Designing a minibinder for putative Rpb8-PA

The surface this 64-residue minibinder covers on putative Rpb8-PA, from Monocercomonoides exilis, is a set of strands and their neighbouring loops, with exposed aromatic and aliphatic side chains among charged ones. The structures here are models, and every effect on binding comes from calculation rather than experiment.

Target sequence, possibly a single domain: MSTRAIISDIFLVTAVDSEGKRFKSVSRIEAKSDSFDFRLRLDYNCDIYNLPLGQSFSLAISPITDETLIPSYDYVMSGTVFKEEFEKPDKLVLYASFGGLLMELVGLAPHLEKIVQDDEIYLLIKKI

Starting binder: MEKIPKGNKVILRSIGFELIAEVKELKDSVEVIFIEAPSPMELTLTKKQFKILLKTFPGYEFVN

Folding the sequences together gives this model.
């Protein structure tokens, strides 16, 4: 296997804090991916990182047991998948919490089915 | 996780911020409505999924 990440794609930020900003240190982005048509809503710590509207970034998800990608990325969070459900027969919605920073990730089932409820994962981001 | 108490709210403590959610126990699920959160979100979770979510926070407290 030549890939080390469960998911790896390039995303474009399409919205930032679209429903307002309640916490100074937390921003919520919405993003779409280039290759695999993922849709993302993600809370992140905006005191230490910045993902403005129109920013392209690389996003990877890896198992918590694999730390090999961490040195290559700018922003890393660890968390747990708490829910995964089918939106349609071929579309999964995956929900994770990174210490209270929430993620909603929608994608085709073949791309997301390796990640299951209760999995611990890294979310890794770098700007392009 | 403790039993969901009669007060229908939970304070979810993170590093640097707190979320408040309304929690409604149904027959086989728990409805979680985030009322103090980065954006409005409503989730319907199994009790197991709710326990997993709670464990991701450094702390939590059910309130009256």
């Amino acid at each position: 296997m030549s890939t080390r990440a469960i998911i790896s794609d390039i995303f474009l930020v399409t919205a930032v804090d679209s429903e307002g900003k309640r916490f100074k240190s937390v921003s919520r982005i919405e993003a779409k991916s280039d290759s695999f048509d993922f849709r993302l809503r993600l809370d992140y710590n905006c005191d230490i990182y910045n993902l403005p509207l129109g920013q392209s970034f690389s996003l990877a998800i890896s198992p918590i047991t694999d730390e090999t990608l961490i040195p290559s990325y700018d922003y890393v969070m660890s968390g747990t998948v708490f829910k995964e459900e089918f939106e349609k027969p071929d579309k999964l919605v995956l929900y994770a919490s990174f210490g209270g920073l929430l993620m909603e990730l929608v994608g085709l089932a073949p791309h997301l089915e390796k990640i299951v409820q209760d999995d611990e994962i890294y979310l890794l981001i770098k700007k392009i | 996780m403790e039993k969901i108490p009669k007060g229908n709210k939970v304070i979810l403590r993170s590093i640097g911020f707190e979320l408040i959610a309304e929690v409604k126990e149904l027959k086989d699920s728990v409805e979680v409505i985030f009322i103090e959160a980065p954006s409005p979100m409503e989730l319907t979770l199994t009790k197991k999924q709710f326990k997993i979510l709670l464990k991701t926070f450094p702390g939590y407290e059910f309130v009256n």

Each step makes substitutions in the parent, the best design so far, and is judged against it. Substitutions carry forward only when their variant becomes the parent.

Q: Binder Q49 lies against target F82 and K83 and hydrogen-bonds to target Q117, while binder F57 touches target G100. Is Q49L with F57M worth synthesizing for tighter binding?

A: No, it is predicted to bind worse, and its placement is uncertain. Leucine cannot make glutamine's hydrogen bond, which may contribute.

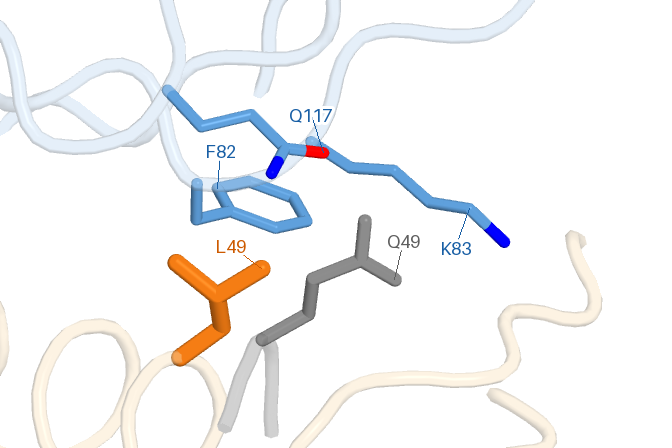
Q49L near target F82, K83 and Q117, with the old side chain gray, the new one orange and target residues blue. The close-ups each come from a single predicted structure, whose polar contacts are dashed; the description keeps to bonds found in a majority of the models.

Q: Binder F34 rests on target L102, and binder L45 on target F82 and K83. Does F34K with L45D help or hurt?

A: It hurts badly in the prediction, leaving no reliable binding geometry. Both substitutions put charge where hydrophobic side chains met, which is probably costly.

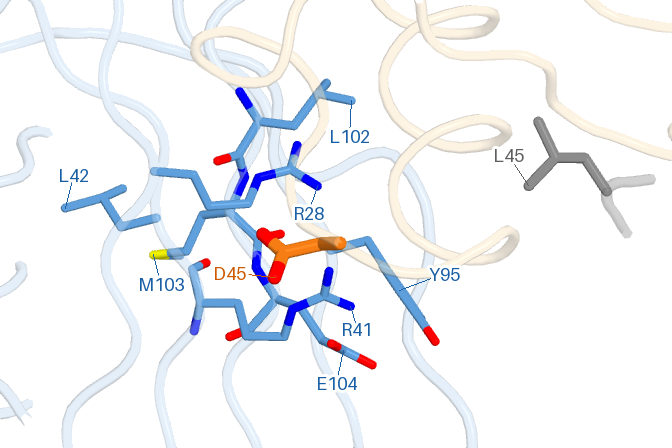
L45D laid onto the parent's pose, with target residues including Y95 and L102.

Q: Binder L19 contacts target F23, and binder L45 contacts target F82 and K83. What is predicted for complex formation with L19G and L45Y?

A: It is strongly disfavoured, and the model cannot place the binder with confidence. Glycine removes a side chain and may loosen its strand, while tyrosine may be too bulky.

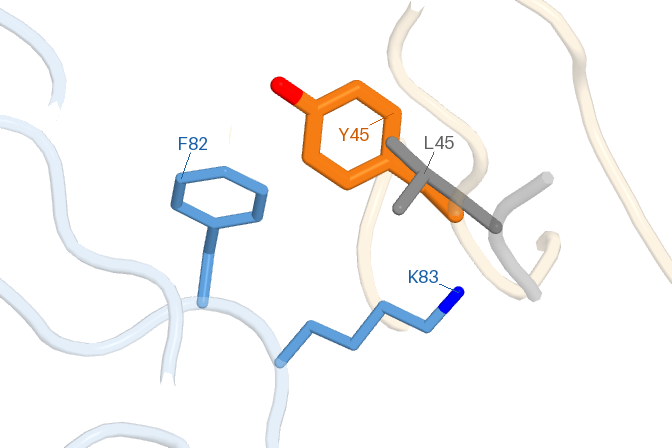
L45Y laid onto the parent's pose, with target F82 and K83.

Q: Binder L43 sits against target F82 and Y95, and binder L53 also meets that F82. What is the verdict on L43D with L53M?

A: A predicted hindrance, with no dependable pose. Aspartate would give up water to sit against aromatic rings, a plausible penalty, though methionine's share is unknown.

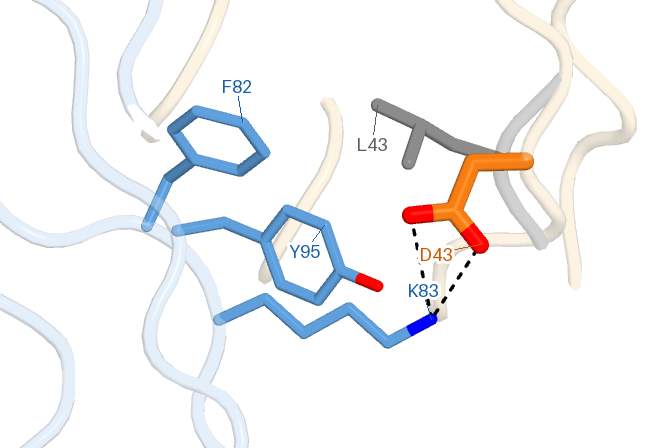
L43D with target F82, K83 and Y95.

Q: Binder L45 and I52 both touch target F82, with I52 also reaching target Q117 and D118. Suppose L45F and I52L were introduced: what would happen?

A: Predicted binding weakens, and the docking is uncertain. Both positions stay hydrophobic, so shape may matter as much as greasiness here.

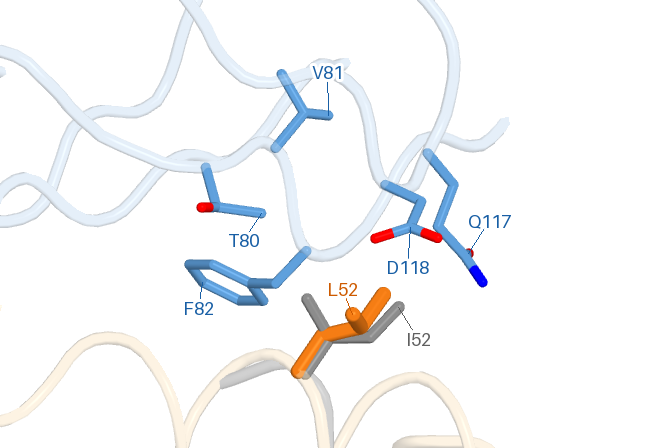
I52L with target residues including F82, Q117 and D118.

Q: Binder I52 and L53 lie on the helix against target F82. Is I52K with L53M worth making?

A: No, weaker binding is expected, without a trustworthy pose. Lysine might pair with target D118, but perhaps covers the aromatic ring less well than isoleucine.

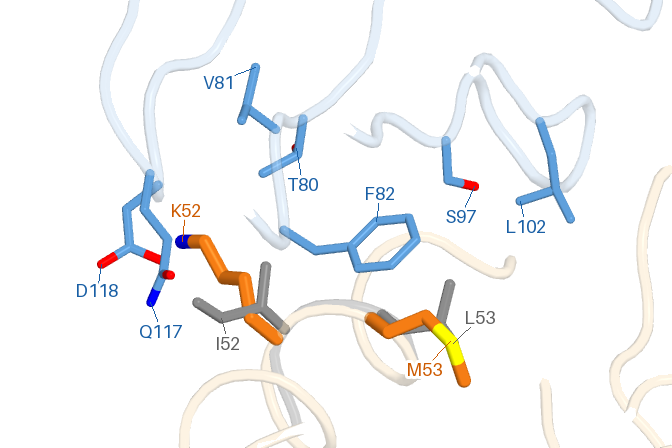
I52K and L53M with target residues including F82, Q117 and D118.

Q: Binder F17 nestles against target F23, V26 and L101, and binder T44 makes a backbone hydrogen bond to target K83. Does F17H with T44Y help or hurt?

A: It is predicted to hurt, and no clear arrangement emerges. Histidine is smaller and more polar than phenylalanine, so it may suit this oily patch poorly.

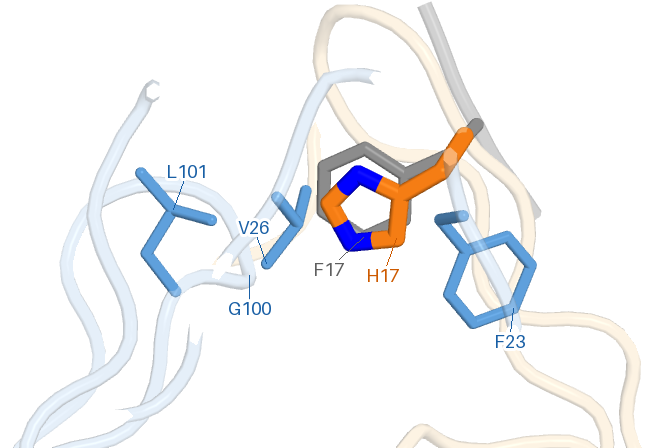
F17H with target F23, V26, G100 and L101.

Q: Binder T44 bonds through its backbone to target K83, and binder T56 touches and hydrogen-bonds to target S97. How would T44Q with T56Y affect complex formation?

A: It is predicted to be strongly disfavoured, with the pose in doubt. Glutamine could retain a backbone bond, so crowding by tyrosine is a reasonable, unproven suspect.

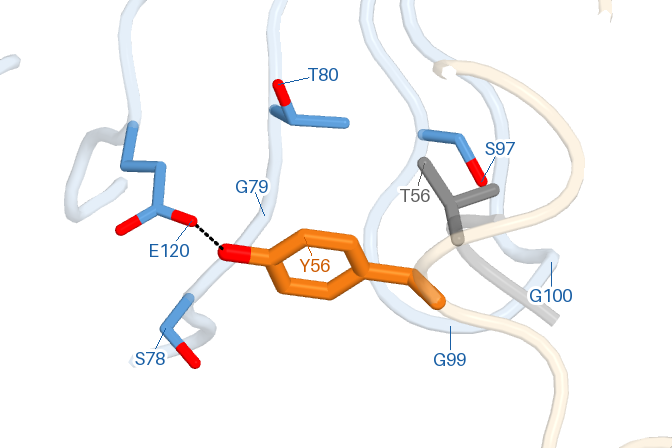
T56Y with target residues including T80, S97 and G99.

Q: Binder M41 leans on target L102, and binder Q49 hydrogen-bonds to target Q117. Are M41F and Q49V a help, a hindrance or neither?

A: A hindrance, by prediction, and the complex is poorly defined. Valine lacks glutamine's reach and amide, and a rigid ring may fit less easily than methionine.

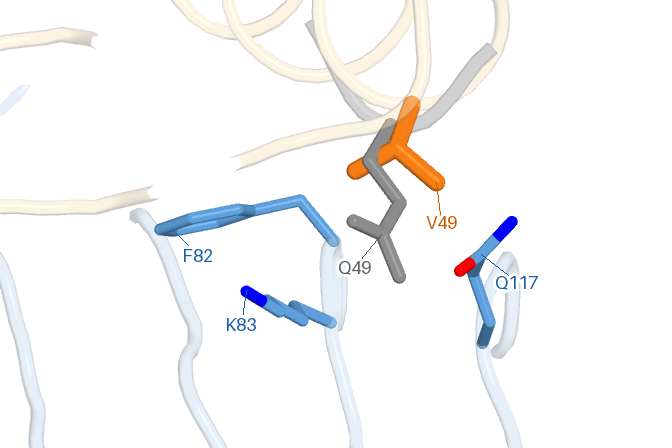
Q49V with target F82, K83 and Q117.

Q: Binder P38 touches target F23, V26 and D43, while binder L45 meets target F82 and K83. Suppose they became P38S and L45Q?

A: Modelled binding weakens, with no convincing placement. Serine may relax a loop that proline stiffens, and glutamine brings polarity to a hydrophobic contact.

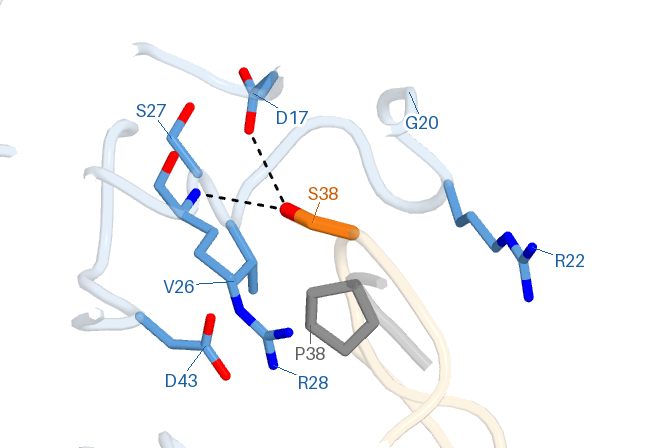
P38S with target residues including V26, R28 and D43.

Q: Binder F17 covers target F23, V26 and L101, and binder E36 forms a salt bridge with target R22. Is F17S with E36Y worth synthesizing?

A: No, it is expected to bind worse, and its position is unresolved. Losing both the ring and the charge pair could explain this.

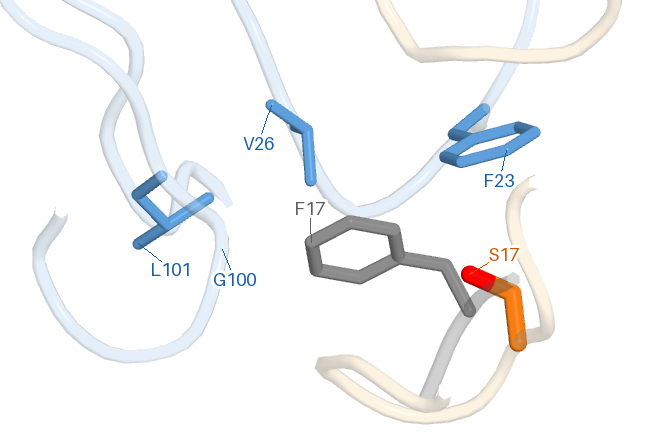
F17S with target F23, V26, G100 and L101.

Q: Binder F17 occupies the patch around target F23, and binder L53 contacts target F82. Does F17Y with L53I help or hurt?

A: It hurts in the model, which offers no reliable pose. Tyrosine's hydroxyl may be unwelcome, as the other polar replacements at binder position 17 hint, but isoleucine's different branching could also matter.

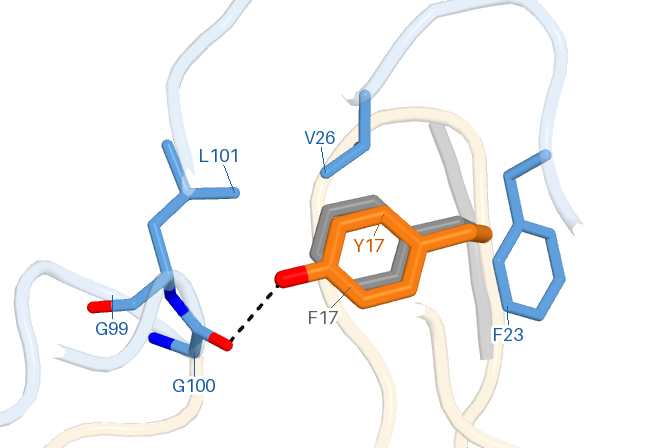
F17Y with target residues including F23, V26 and L101.

Q: Binder E18 only grazes target F23, and binder T44 has its backbone bond to target K83. What do E18D and T44K mean for complex formation?

A: It is predicted to be essentially unaffected, so the starting design remains the parent. Both contacts persist, and a backbone bond plausibly tolerates a new side chain. Elsewhere, binder S39 gains a hydrogen bond to target D43, while binder L19 loses target F23.

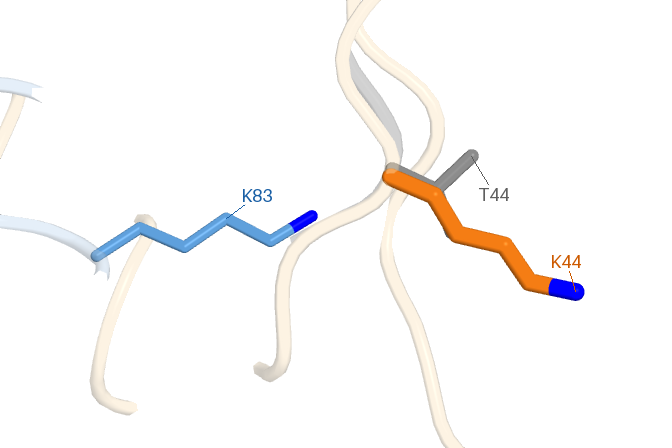
T44K with target K83.

Q: Binder E25 and E31 make no lasting contact with the target. What is the verdict on E25Q with E31D?

A: A predicted help, and this variant becomes the parent. Neither new residue engages the target, so contacts do not explain the gain.

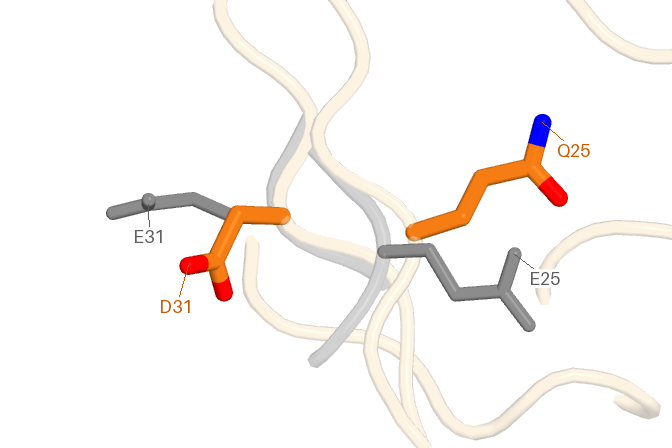
E25Q and E31D, with no target residue close enough to draw.

Q: Binder I4 has no persistent target contact, and binder L19 rests on target F23. Suppose I4L and L19Y were introduced?

A: Predicted binding weakens, so the parent stays. Binder Y19 touches target F23, G100 and L102 and hydrogen-bonds to the G100 backbone, while L4 remains unengaged. Binder Q49 loses contact with target F82, which may offset those additions.

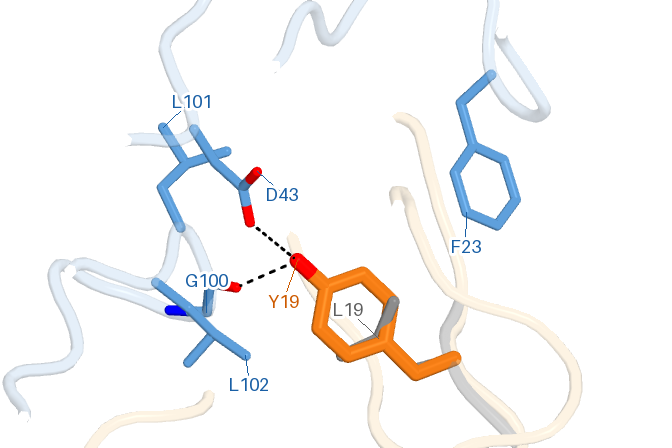
L19Y with target residues including F23, G100 and L102.

Q: Binder Q49 and T56 hydrogen-bond to target Q117 and S97, respectively. Is Q49F with T56Q worth making?

A: No, it is predicted to bind far worse, with no settled pose. Phenylalanine cannot supply the first bond, and glutamine may be too long for the second.

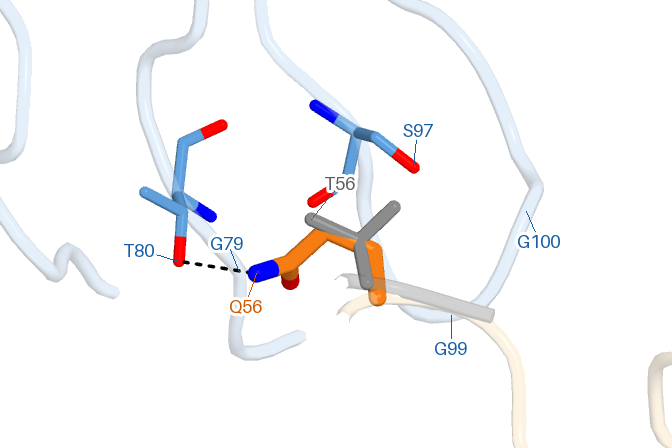
T56Q with target residues including T80, S97 and G99.

Q: Binder S14 hydrogen-bonds to the backbone of target G99, and binder A37 brushes target R22 and F23. Does S14L with A37S help or hurt?

A: It is expected to hurt. Binder L14 trades the bond for contact with target G100, and S37 stays marginal. Binder S39 gains a backbone bond to target R28, but binder F17 loses target L101 and binder P38 loses target D43. Leucine may be nudging the binder out of position.

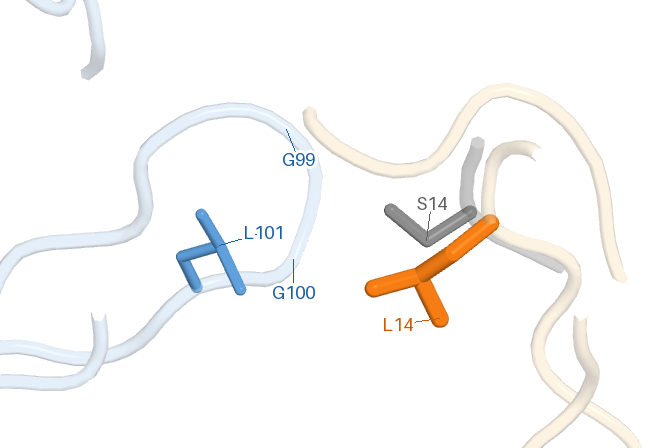
S14L with target G99, G100 and L101.

Q: Binder L19 touches target F23, while binder I33 has no regular target contact. How would L19Y with I33N affect complex formation?

A: It is predicted to be strongly favoured, and this variant becomes the parent. Binder Y19 lies against target F23 and L102 and now hydrogen-bonds to target D43, while N33 stays unengaged. Binder A37 and S39 gain backbone bonds to target R22 and R28, respectively, though binder P38 loses target V26 and D43, and S39 packs less against R28.

A ring tipped with a hydroxyl seems suited to a hydrophobic patch beside an aspartate. Yet L19Y fared worse alongside I4L, so its partner substitution evidently matters, and tyrosine cannot take sole credit.

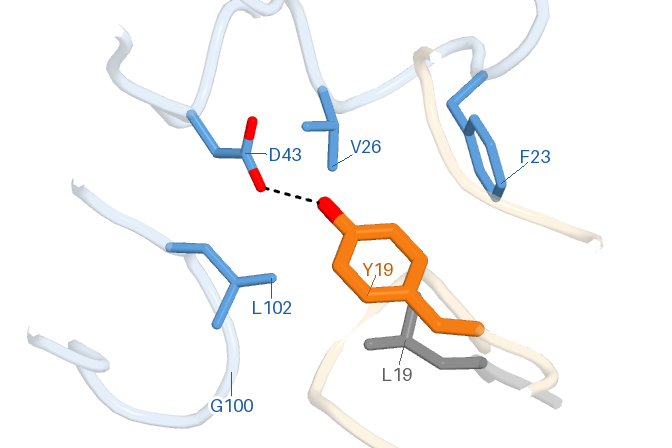
L19Y with target residues including F23, D43 and L102.

Q: Binder I35 skims target R22, and binder Q49 touches target F82 and K83 and hydrogen-bonds to target Q117. What is the verdict on I35V with Q49F?

A: A large predicted hindrance, so the parent stays. Binder V35 makes a backbone bond to target R22, and binder M41 picks up target Y95 and L102. Binder F49 contacts target F82, Q117 and D118 without the hydrogen bond, while binder I52 loses F82 and Q117. The ring may be displacing its neighbour.

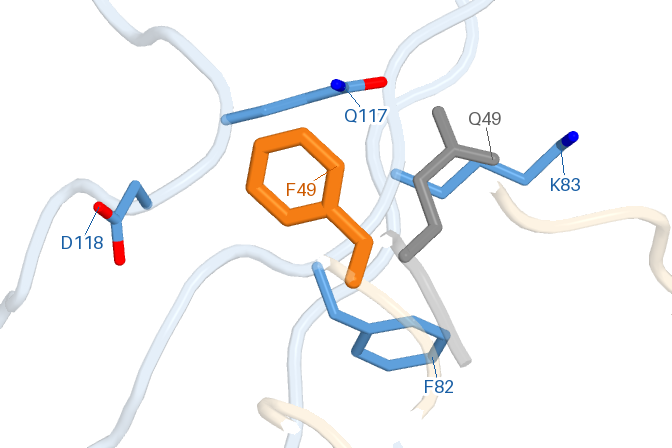
Q49F with target F82, K83, Q117 and D118.

The best design carries L19Y, E25Q, E31D and I33N. It has a confidently modelled interface and is predicted to bind far better than the start.

Final binder: MEKIPKGNKVILRSIGFEYIAEVKQLKDSVDVNFIEAPSPMELTLTKKQFKILLKTFPGYEFVN

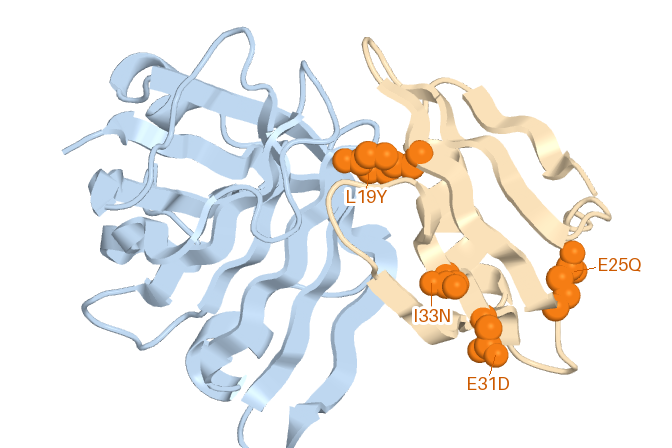
The whole final complex, with the target pale blue, the binder pale orange and changed side chains as orange spheres.

Since substitutions came in pairs, preferences at single positions are inferences. The predictions favor hydrophobic cover for the target's exposed rings: binder F17 and P38 at target F23, and binder L43, L45, I52 and L53 around target F82. Binder F34 covers target L102, joined by Y19, which also bonds to target D43 when paired with N33.

Around that core, the models favor well-fitted polar groups: binder S14 for target G99, E36 for target R22, S39 for target R28 and R41, Q49 for target Q117 and T56 for target S97. Binder position 44 bonds through its backbone and appears to tolerate lysine. The predictions argue against polar or charged replacements in the hydrophobic patches, extra bulk at binder positions 45 and 56, and exchanging Q49's amide for a hydrophobic side chain.